Biochemist: Which surface of the target does the binder cover? The target is a class I SAM-dependent methyltransferase from Deinococcus, possibly one domain of it, and the binder is a nanobody.

Target: MLLDALNLSPALDVLDVGAGDGRILRELARRGHAGRVVGVDPTPGPGVQPAHAEALPFPDASFDVVLFARVLAHLPHPARALAEARRILRPGGVVWGAAHGPAHLRATWAALGRPLAPGDTPPESALTLTCPLTVSADDARFLLGTYGREAEVSPHLFPVQDATQLLVWPLEP

Starting nanobody: QVQLQESGGGLVQPGGSLRLSCAASGTTFSNRIVGWYRQAPGKERELVASIASRDRTYYAESVEGRFTISRDNVKNTLYLQMNSLKPEDTAMYYCRDERTNSWGQGTQVTVSS

In silico complex, binder last:
């Protein structure tokens, strides 16, 4: 979904900041991306390099594209992270932001008794990506497991019909 | 405000040549990641060629050796030289500036005998 909206040239050198378990890296590889693809995260999964967004371990002008997928709202110093992205970005390169929108898993969080608070407001020109899904009680337990709260799922309220929602926009470097 | 205007499409016989142009205003193409995409009826839009900083180029395998992307920084114009055209090159061709995610309106290329 995100990569379809970005329409990246396969030859570009891409850095995924906050890459976690490397999902975007694997998807770029599946698509046959020819340029260098690197992911960083303070707590990296396989294939991801340990680093903090605020002090990226790369030379100036190392990448064509820097991605902040679902990470900026969670950074302690997002202005520093964006300054590092500008430093490592080649001239004419682009920084992309992506964040969960207000409808992201809304039915699931409502069934868990926890409506999501609004996140940062993206610009009006942001692309909205929505993917419908069915959320089972097990999916909800997995989701809450990242917060140590999987026991809070009421299984009789599931499955629910829901959607993922991602807002995507280019950031001014 | 970025505006991209494609031109140079048309009807051409197989084996023929066309040169597409994309004029930009509200931005400069110098060092930008810019490219040509195409969409045939009933198909997804696909990247044809792109050019990035220091004129690094990429070509889709289907057009490698036949198409050449270039830009003129004085005229702020992106070009696609298309040689040895085949019927499967028939599509609407679009230019894109990746940094602003701006697209032109497209120019039609039709390769038919």
């Amino acid at each position: 979904m995100l990569l379809d909206a970005l329409n990246l040239s396969p030859a570009l050198d891409v850095l995924d900041v906050g890459a976690g378990d490397g999902r975007i890296l694997r998807e770029l590889a599946r698509r046959g991306h020819a340029g260098r693809v690197v992911g960083v995260d303070p707590t990296p999964g396989p294939g991801v390099q340990p680093a903090h967004a605020e002090a990226l371990p790369f030379p100036d002008a190392s990448f064509d594209v820097v991605l902040f997928a679902r990470v900026l709202a969670h950074l302690p110093h997002p202005a520093r992270a964006l300054a590092e992205a500008r430093r490592i970005l080649r001239p004419g390169g682009v920084v992309w932001g992506a964040a969960h929108g207000p409808a992201h898993l809304r039915a699931t969080w409502a069934a868990l008794g926890r409506p999501l608070a609004p996140g940062d407001t993206p610009p009006e020109s942001a692309l909205t990506l929505t993917c419908p899904l069915t959320v089972s009680a097990d999916d909800a337990r997995f989701l809450l497991g990242t917060y140590g709260r999987e026991a809070e799922v009421s299984p009789h309220l599931f499955p629910v019909q829901d959607a993922t929602q991602l807002l995507v926009w280019p950031l001014e470097p | 405000q970025v505006q991209l205007q494609e031109s140079g499409g048309g009807l051409v016989q197989p084996g023929g040549s066309l040169r597409l142009s994309c004029a930009a205003s509200g931005t400069t193409f110098s060092n930008r990641i810019v490219g040509w995409y195409r969409q045939a009826p009933g198909k997804e839009r696909e990247l044809v060629a792109s050019i990035a900083s220091r004129d690094r180029t990429y070509y889709a395998e289907s057009v490698e050796g036949r198409f050449t992307i270039s830009r003129d920084n004085v005229k702020n114009t992106l070009y696609l030289q298309m040689n040895s055209l085949k019927p499967e090159d028939t599509a609407m061709y679009y230019c894109r500036d990746e940094r602003t995610n701006s697209w032109g309106q497209g120019t039609q290329v039709t390769v038919s005998s």

Structural biologist: Numbering each chain sequentially, it covers the target's stretch from L6 to L12, loops carrying D64 and R90 to G93, and strand residues V94 and W96. Every structure and binding outcome here is computed, not measured.

Biochemist: The first trial mutates the binder's CDR2. A52 grazes target L12, S53 grazes target D64, R90 and P91, and Y58 rests on target P10 and A11. Any binding penalty from A52I, S53H and Y58R?

Structural biologist: Yes, a large predicted penalty. No reliable pose emerges, so contacts cannot assign blame. The starting design remains the incumbent, our best so far.

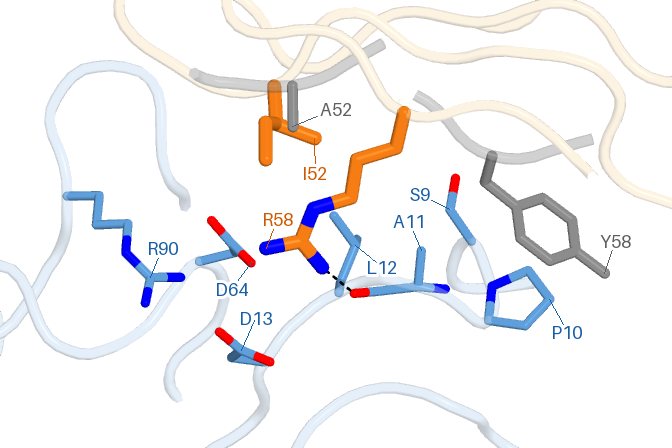
Binder Y58R and A52I near target P10, A11 and L12, with old side chains gray, new ones orange and target residues blue. These views use one predicted model apiece and draw its polar contacts as dashes; some don't hold up in repeat predictions, and the text doesn't count them.

Biochemist: Can I order S53Y alone, replacing that lightly touching serine, without worrying about losing binding?

Structural biologist: Yes, predicted binding improves greatly, and this becomes the incumbent. Y53 lies against target R90 and P91, while binder E98 gains contact with target W96. A broad ring probably covers arginine and proline surfaces that serine hardly reaches.

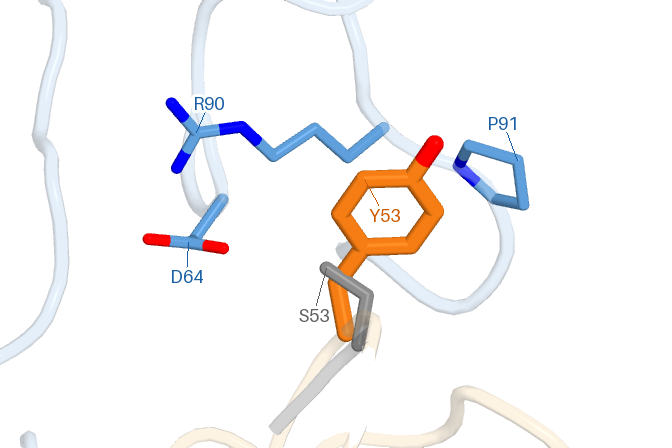
S53Y beside target D64, R90 and P91.

Biochemist: In CDR1, R32 touches target G92. T57 in CDR2 has no steady contact. E98 in CDR3 meets target V94 and W96, hydrogen bonding to the latter. Do R32N, T57I and E98L make the association less stable?

Structural biologist: No, the modelled association becomes more stable, and all three join the incumbent. L98 nestles against target L8, V94 and W96, and binder R45 gains a backbone hydrogen bond with target N7. N32 only brushes target G92, and I57 still has no steady partner. Leucine plausibly suits that greasy patch better than glutamate, but no mutation is isolated.

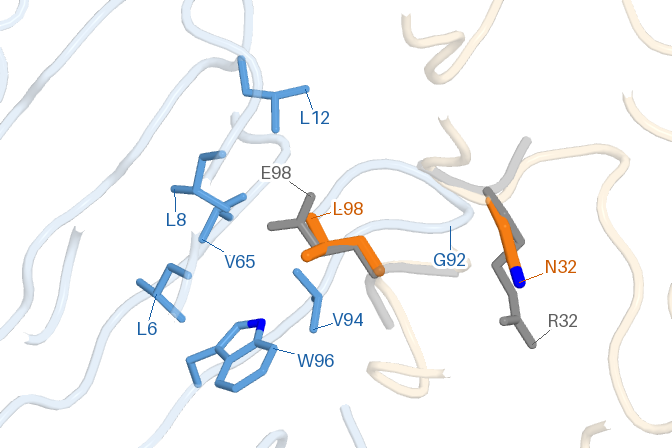
E98L and R32N with target L8, G92, V94 and W96.

Biochemist: Y58Q replaces the ring on target P10 and A11. Does that variant bind less or more avidly than the incumbent?

Structural biologist: Less avidly, by prediction, so Y58 stays. Glutamine reaches the same residues, but probably offers them a poorer nonpolar surface.

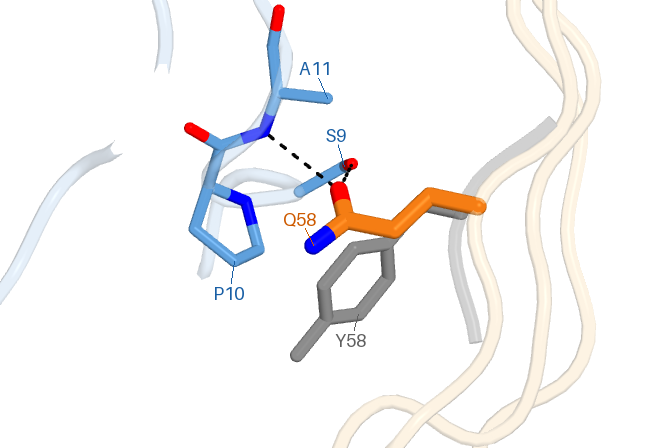
Y58Q beside target S9, P10 and A11.

Biochemist: R56 in CDR2 forms a salt bridge with target D64, near the like-charged target R90. R96 in CDR3 hydrogen bonds to the backbone of target L6 and N7. Are R56S, Y58K and R96W likely to make the binder stickier?

Structural biologist: No, it is predicted to be far less sticky, with no credible pose. Both arginines and the ring go together, so any of those losses could matter.

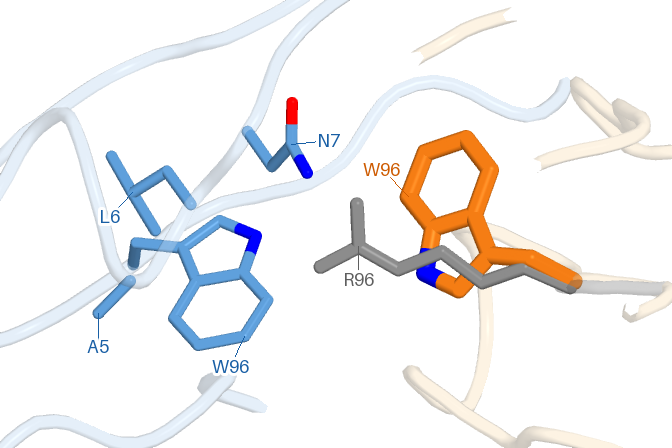
R96W, overlaid on the incumbent's pose, near target A5, L6 and N7.

Biochemist: Any penalty from Y53F, which takes the hydroxyl off the ring against target R90 and P91?

Structural biologist: None predicted, and no bonus either, so Y53 stays. Phenylalanine keeps both contacts, suggesting the hydroxyl is dispensable.

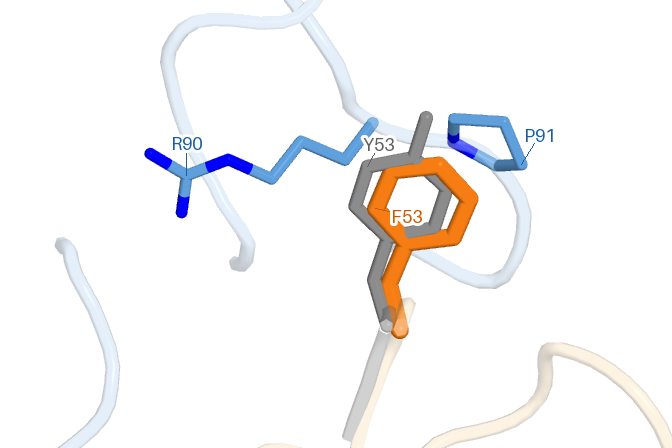
Y53F beside target R90 and P91.

Biochemist: I33 in CDR1 touches target L12 and D64, S50 in CDR2 hydrogen bonds to target S9, and Y58 covers target P10 and A11. Can I safely order I33L, S50P and Y58W?

Structural biologist: No, predicted binding drops sharply. L33 keeps its partners and W58 adds target A34, but P50 touches target S9 without a hydrogen bond, and binder R96 loses its bond to target N7. Those missing bonds may explain it, though the mutations aren't separated.

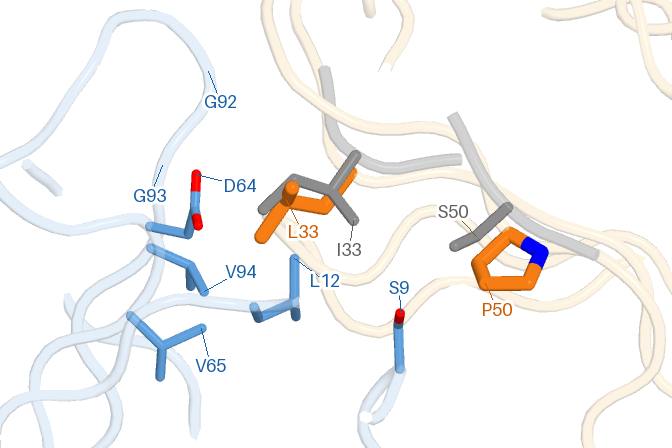
I33L and S50P near target S9, L12 and D64.

Biochemist: R99 in CDR3 hydrogen bonds to the backbone of target G93 and touches target P173. Does R99S, with Y58F and R96K at the sites we've discussed, destabilize the association?

Structural biologist: Yes, the computed association is far less stable, and its geometry is uncertain. Lysine keeps the charge at binder position 96 but may not reproduce arginine's hydrogen bonds. The other mutations could equally be responsible.

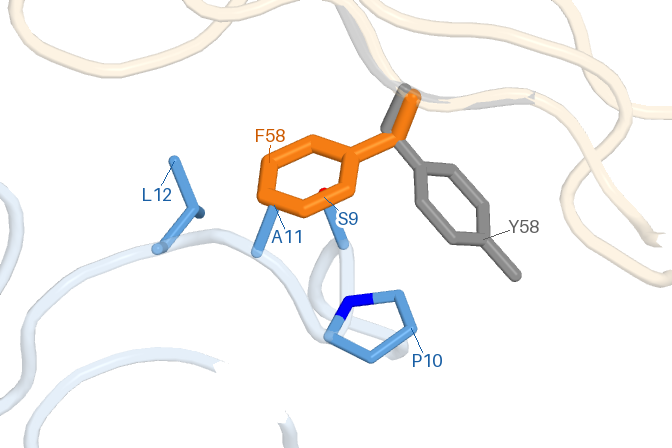
Y58F, overlaid on the incumbent's pose, near target P10 and A11.

Biochemist: N31 in CDR1 leans on target P91. With N31V, R56L at the salt bridge and Y58I at the ring, is binding less or more avid?

Structural biologist: Much less avid in the prediction, which finds no convincing arrangement. Leucine cannot pair with target D64, one possible cause among several.

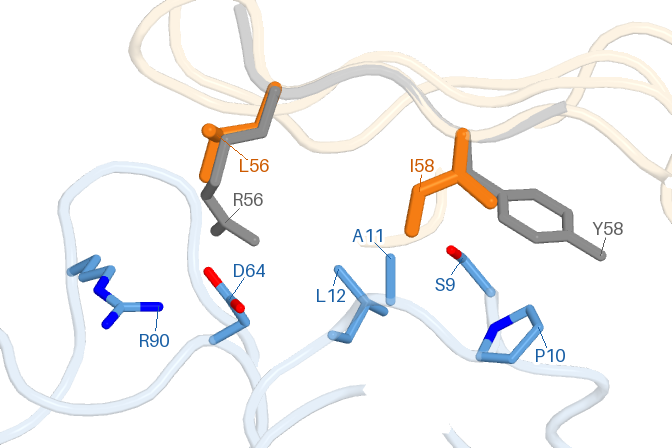
Y58I and R56L, overlaid on the incumbent's pose, near target P10, A11 and D64.

Biochemist: Might A52V, beside target L12, make it stickier together with R96L and R99K, which replace both backbone-binding arginines?

Structural biologist: No, it is expected to be far less sticky, with no dependable pose. Leucine's side chain cannot donate hydrogen bonds, which may contribute.

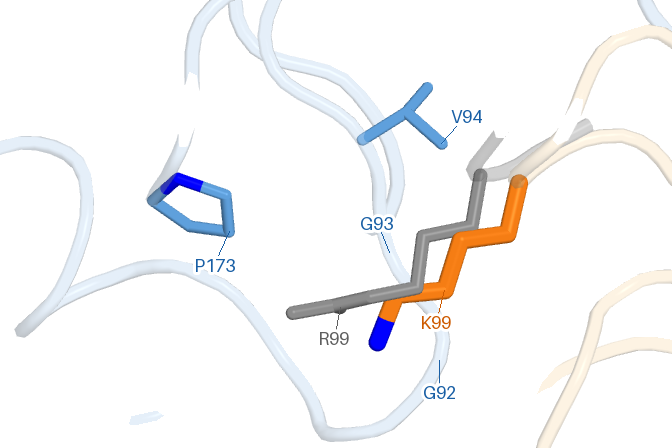
R99K near target G93, V94 and P173.

Biochemist: Any penalty from R56K, Y58P and R96Y, facing target D64, P10 and N7 respectively?

Structural biologist: Yes, a heavy predicted one, without a trustworthy pose. Keeping a positive charge at binder position 56 evidently isn't enough alongside the other changes.

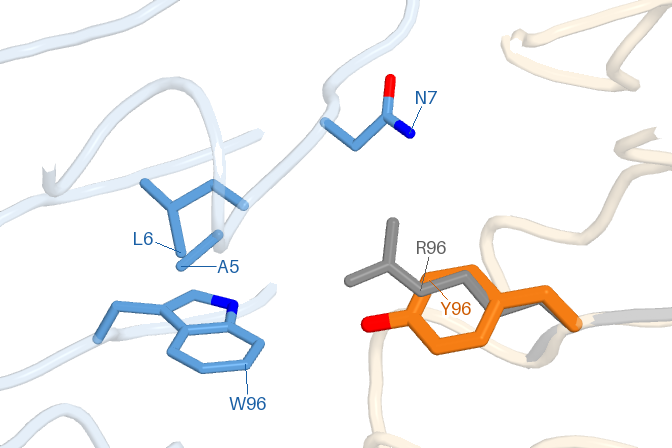
R96Y, overlaid on the incumbent's pose, near target L6 and N7.

Biochemist: Can I order Y53V, swapping out the ring on target R90 and P91, without losing binding?

Structural biologist: No, predicted binding drops. Valine touches both residues but probably covers less of them.

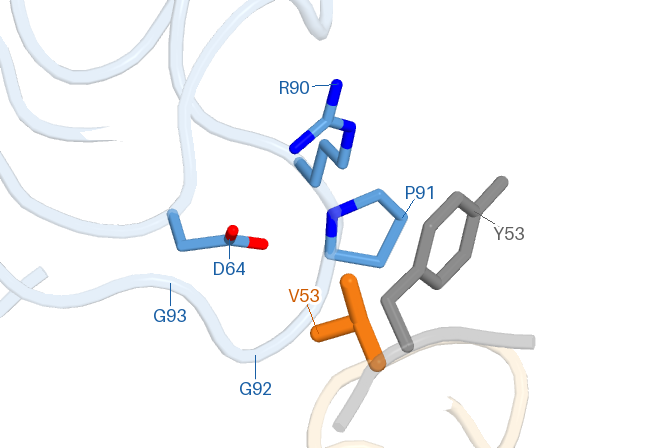
Y53V beside target R90 and P91.

Biochemist: S50F replaces the serine bonded to target S9. Does that make the association less stable?

Structural biologist: Yes, much less stable in the model. Phenylalanine contacts target S9, A11 and L12, but the hydrogen bond is gone. The site seems to prefer a small polar group over additional bulk.

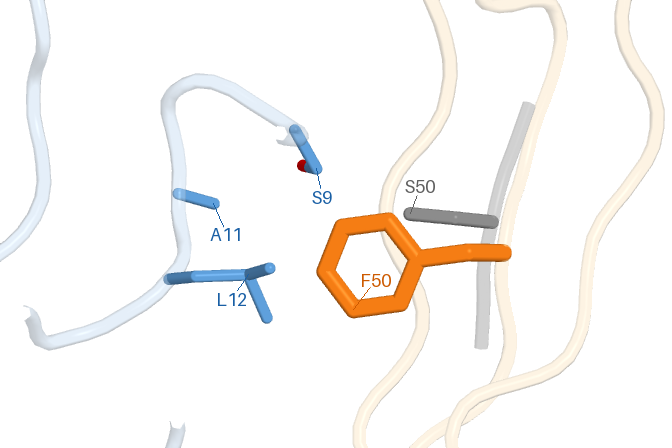
S50F beside target S9, A11 and L12.

Biochemist: N31D and Y53Q alter residues touching target P91, and R96F alters the link to target L6 and N7. Less or more avid?

Structural biologist: Far less avid, as computed, and the binder can't be placed with confidence. Losing either the ring or the arginine could account for it.

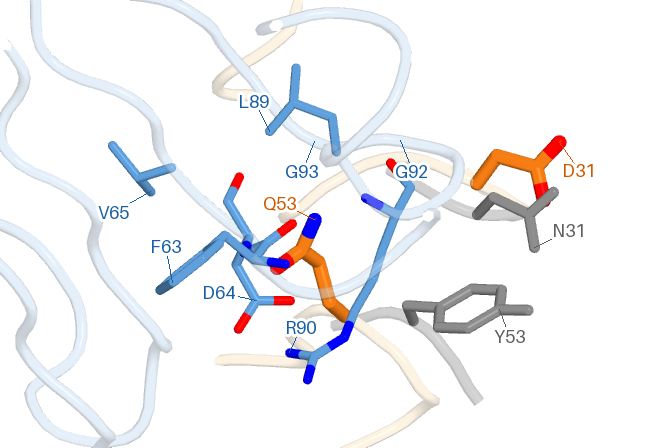
Y53Q and N31D, overlaid on the incumbent's pose, near target D64, R90 and G92.

Biochemist: N101 in CDR3 touches target W96. Is N101S likely to add stickiness, combined with Y53D and Y58W at the two tyrosine sites?

Structural biologist: No, predicted stickiness is about unchanged, so the incumbent stands. D53 touches target R90 but sits near the like-charged target D64, and W58 keeps the tyrosine's partners. S101 retains target W96, adds L127 and bonds to the S125 backbone. Binder R96 trades its bond to target N7 for A5, L98 gains a backbone bond with target W96, and R99 loses its bond to target G93 while meeting V94. Gains may be offsetting losses.

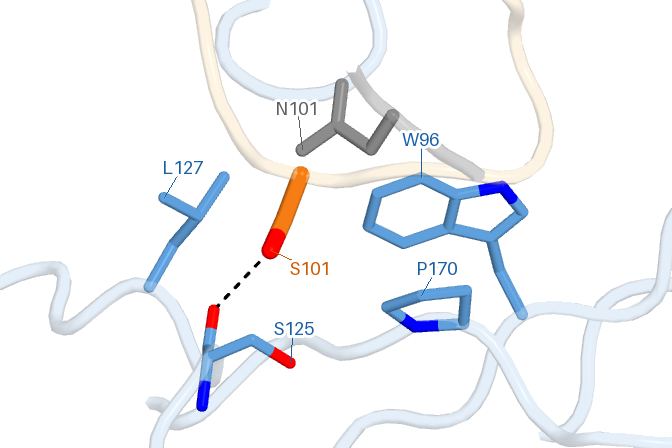
N101S near target W96, S125 and L127.

Biochemist: Any penalty from Y53R, replacing the tyrosine against target R90 and P91?

Structural biologist: Yes, a predicted penalty. Both contacts persist, and binder R56 even gains a bond to the backbone of target A11. A flexible, positive side chain may suit target R90 less well than a ring.

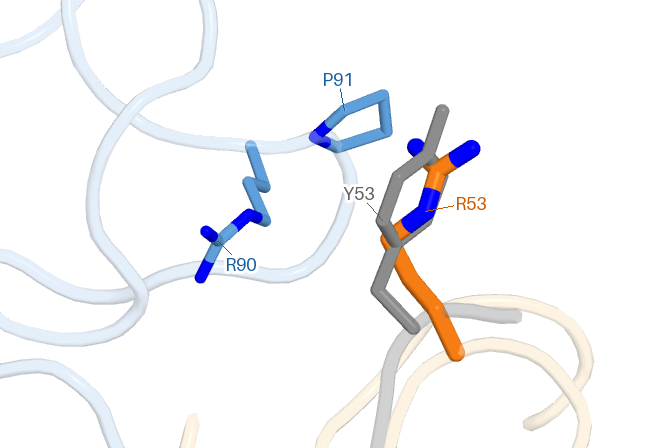
Y53R beside target R90 and P91.

Biochemist: Can I order N31D and Y53S, both by target P91, plus S50R, opposite target S9, without worry?

Structural biologist: No, expected binding falls steeply, and no pose is reliable. This undoes the helpful tyrosine and puts bulk at binder position 50, either of which may hurt.

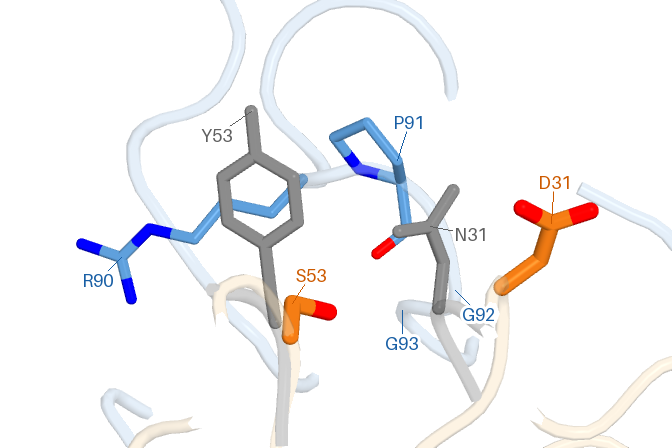
Y53S and N31D, overlaid on the incumbent's pose, near target R90 and P91.

Biochemist: L98V shortens the side chain against target L8, V94 and W96. Is the association less stable?

Structural biologist: No, predicted stability is about the same, so L98 stays. Valine only skims those residues, and binder R99 exchanges its bond to target G93 for contact with G92. Snug filling appears not to be essential here.

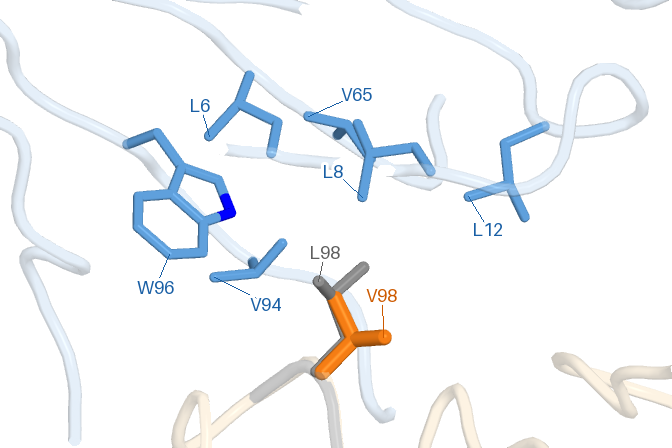
L98V near target L8, V94 and W96.

Biochemist: Which design is best overall?

Structural biologist: The one carrying R32N, S53Y, T57I and E98L. It is predicted to bind far better than the start, with moderate confidence in the interface.

Final nanobody: QVQLQESGGGLVQPGGSLRLSCAASGTTFSNNIVGWYRQAPGKERELVASIAYRDRIYYAESVEGRFTISRDNVKNTLYLQMNSLKPEDTAMYYCRDLRTNSWGQGTQVTVSS

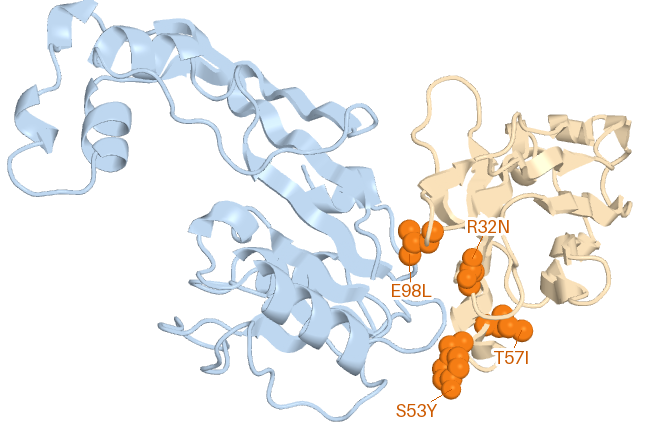
The whole final complex, target pale blue and binder pale orange, with changed side chains as orange spheres.

Biochemist: So what does this target want from a binder?

Structural biologist: The predictions favor tyrosine or phenylalanine at binder position 53, against target R90 and P91. Valine and arginine do worse, and aspartate is tolerated only as part of a combination. They favor a ring at binder 58 over target P10 and A11, rather than glutamine, and a small hydrogen-bonding serine at binder 50, where phenylalanine is costly. Leucine or valine suits binder 98, facing target L8, V94 and W96.

They also favor keeping binder R56 for target D64 and binder R96 for the backbone at target L6 and N7. Every variant replacing either loses a credible pose, though neither is changed alone. Framework Y37, R45 and L47 contact target N7 and S9 but are untested. Avoid trading the binder's hydrogen bonds for bulk, since touching more target residues need not improve predicted binding.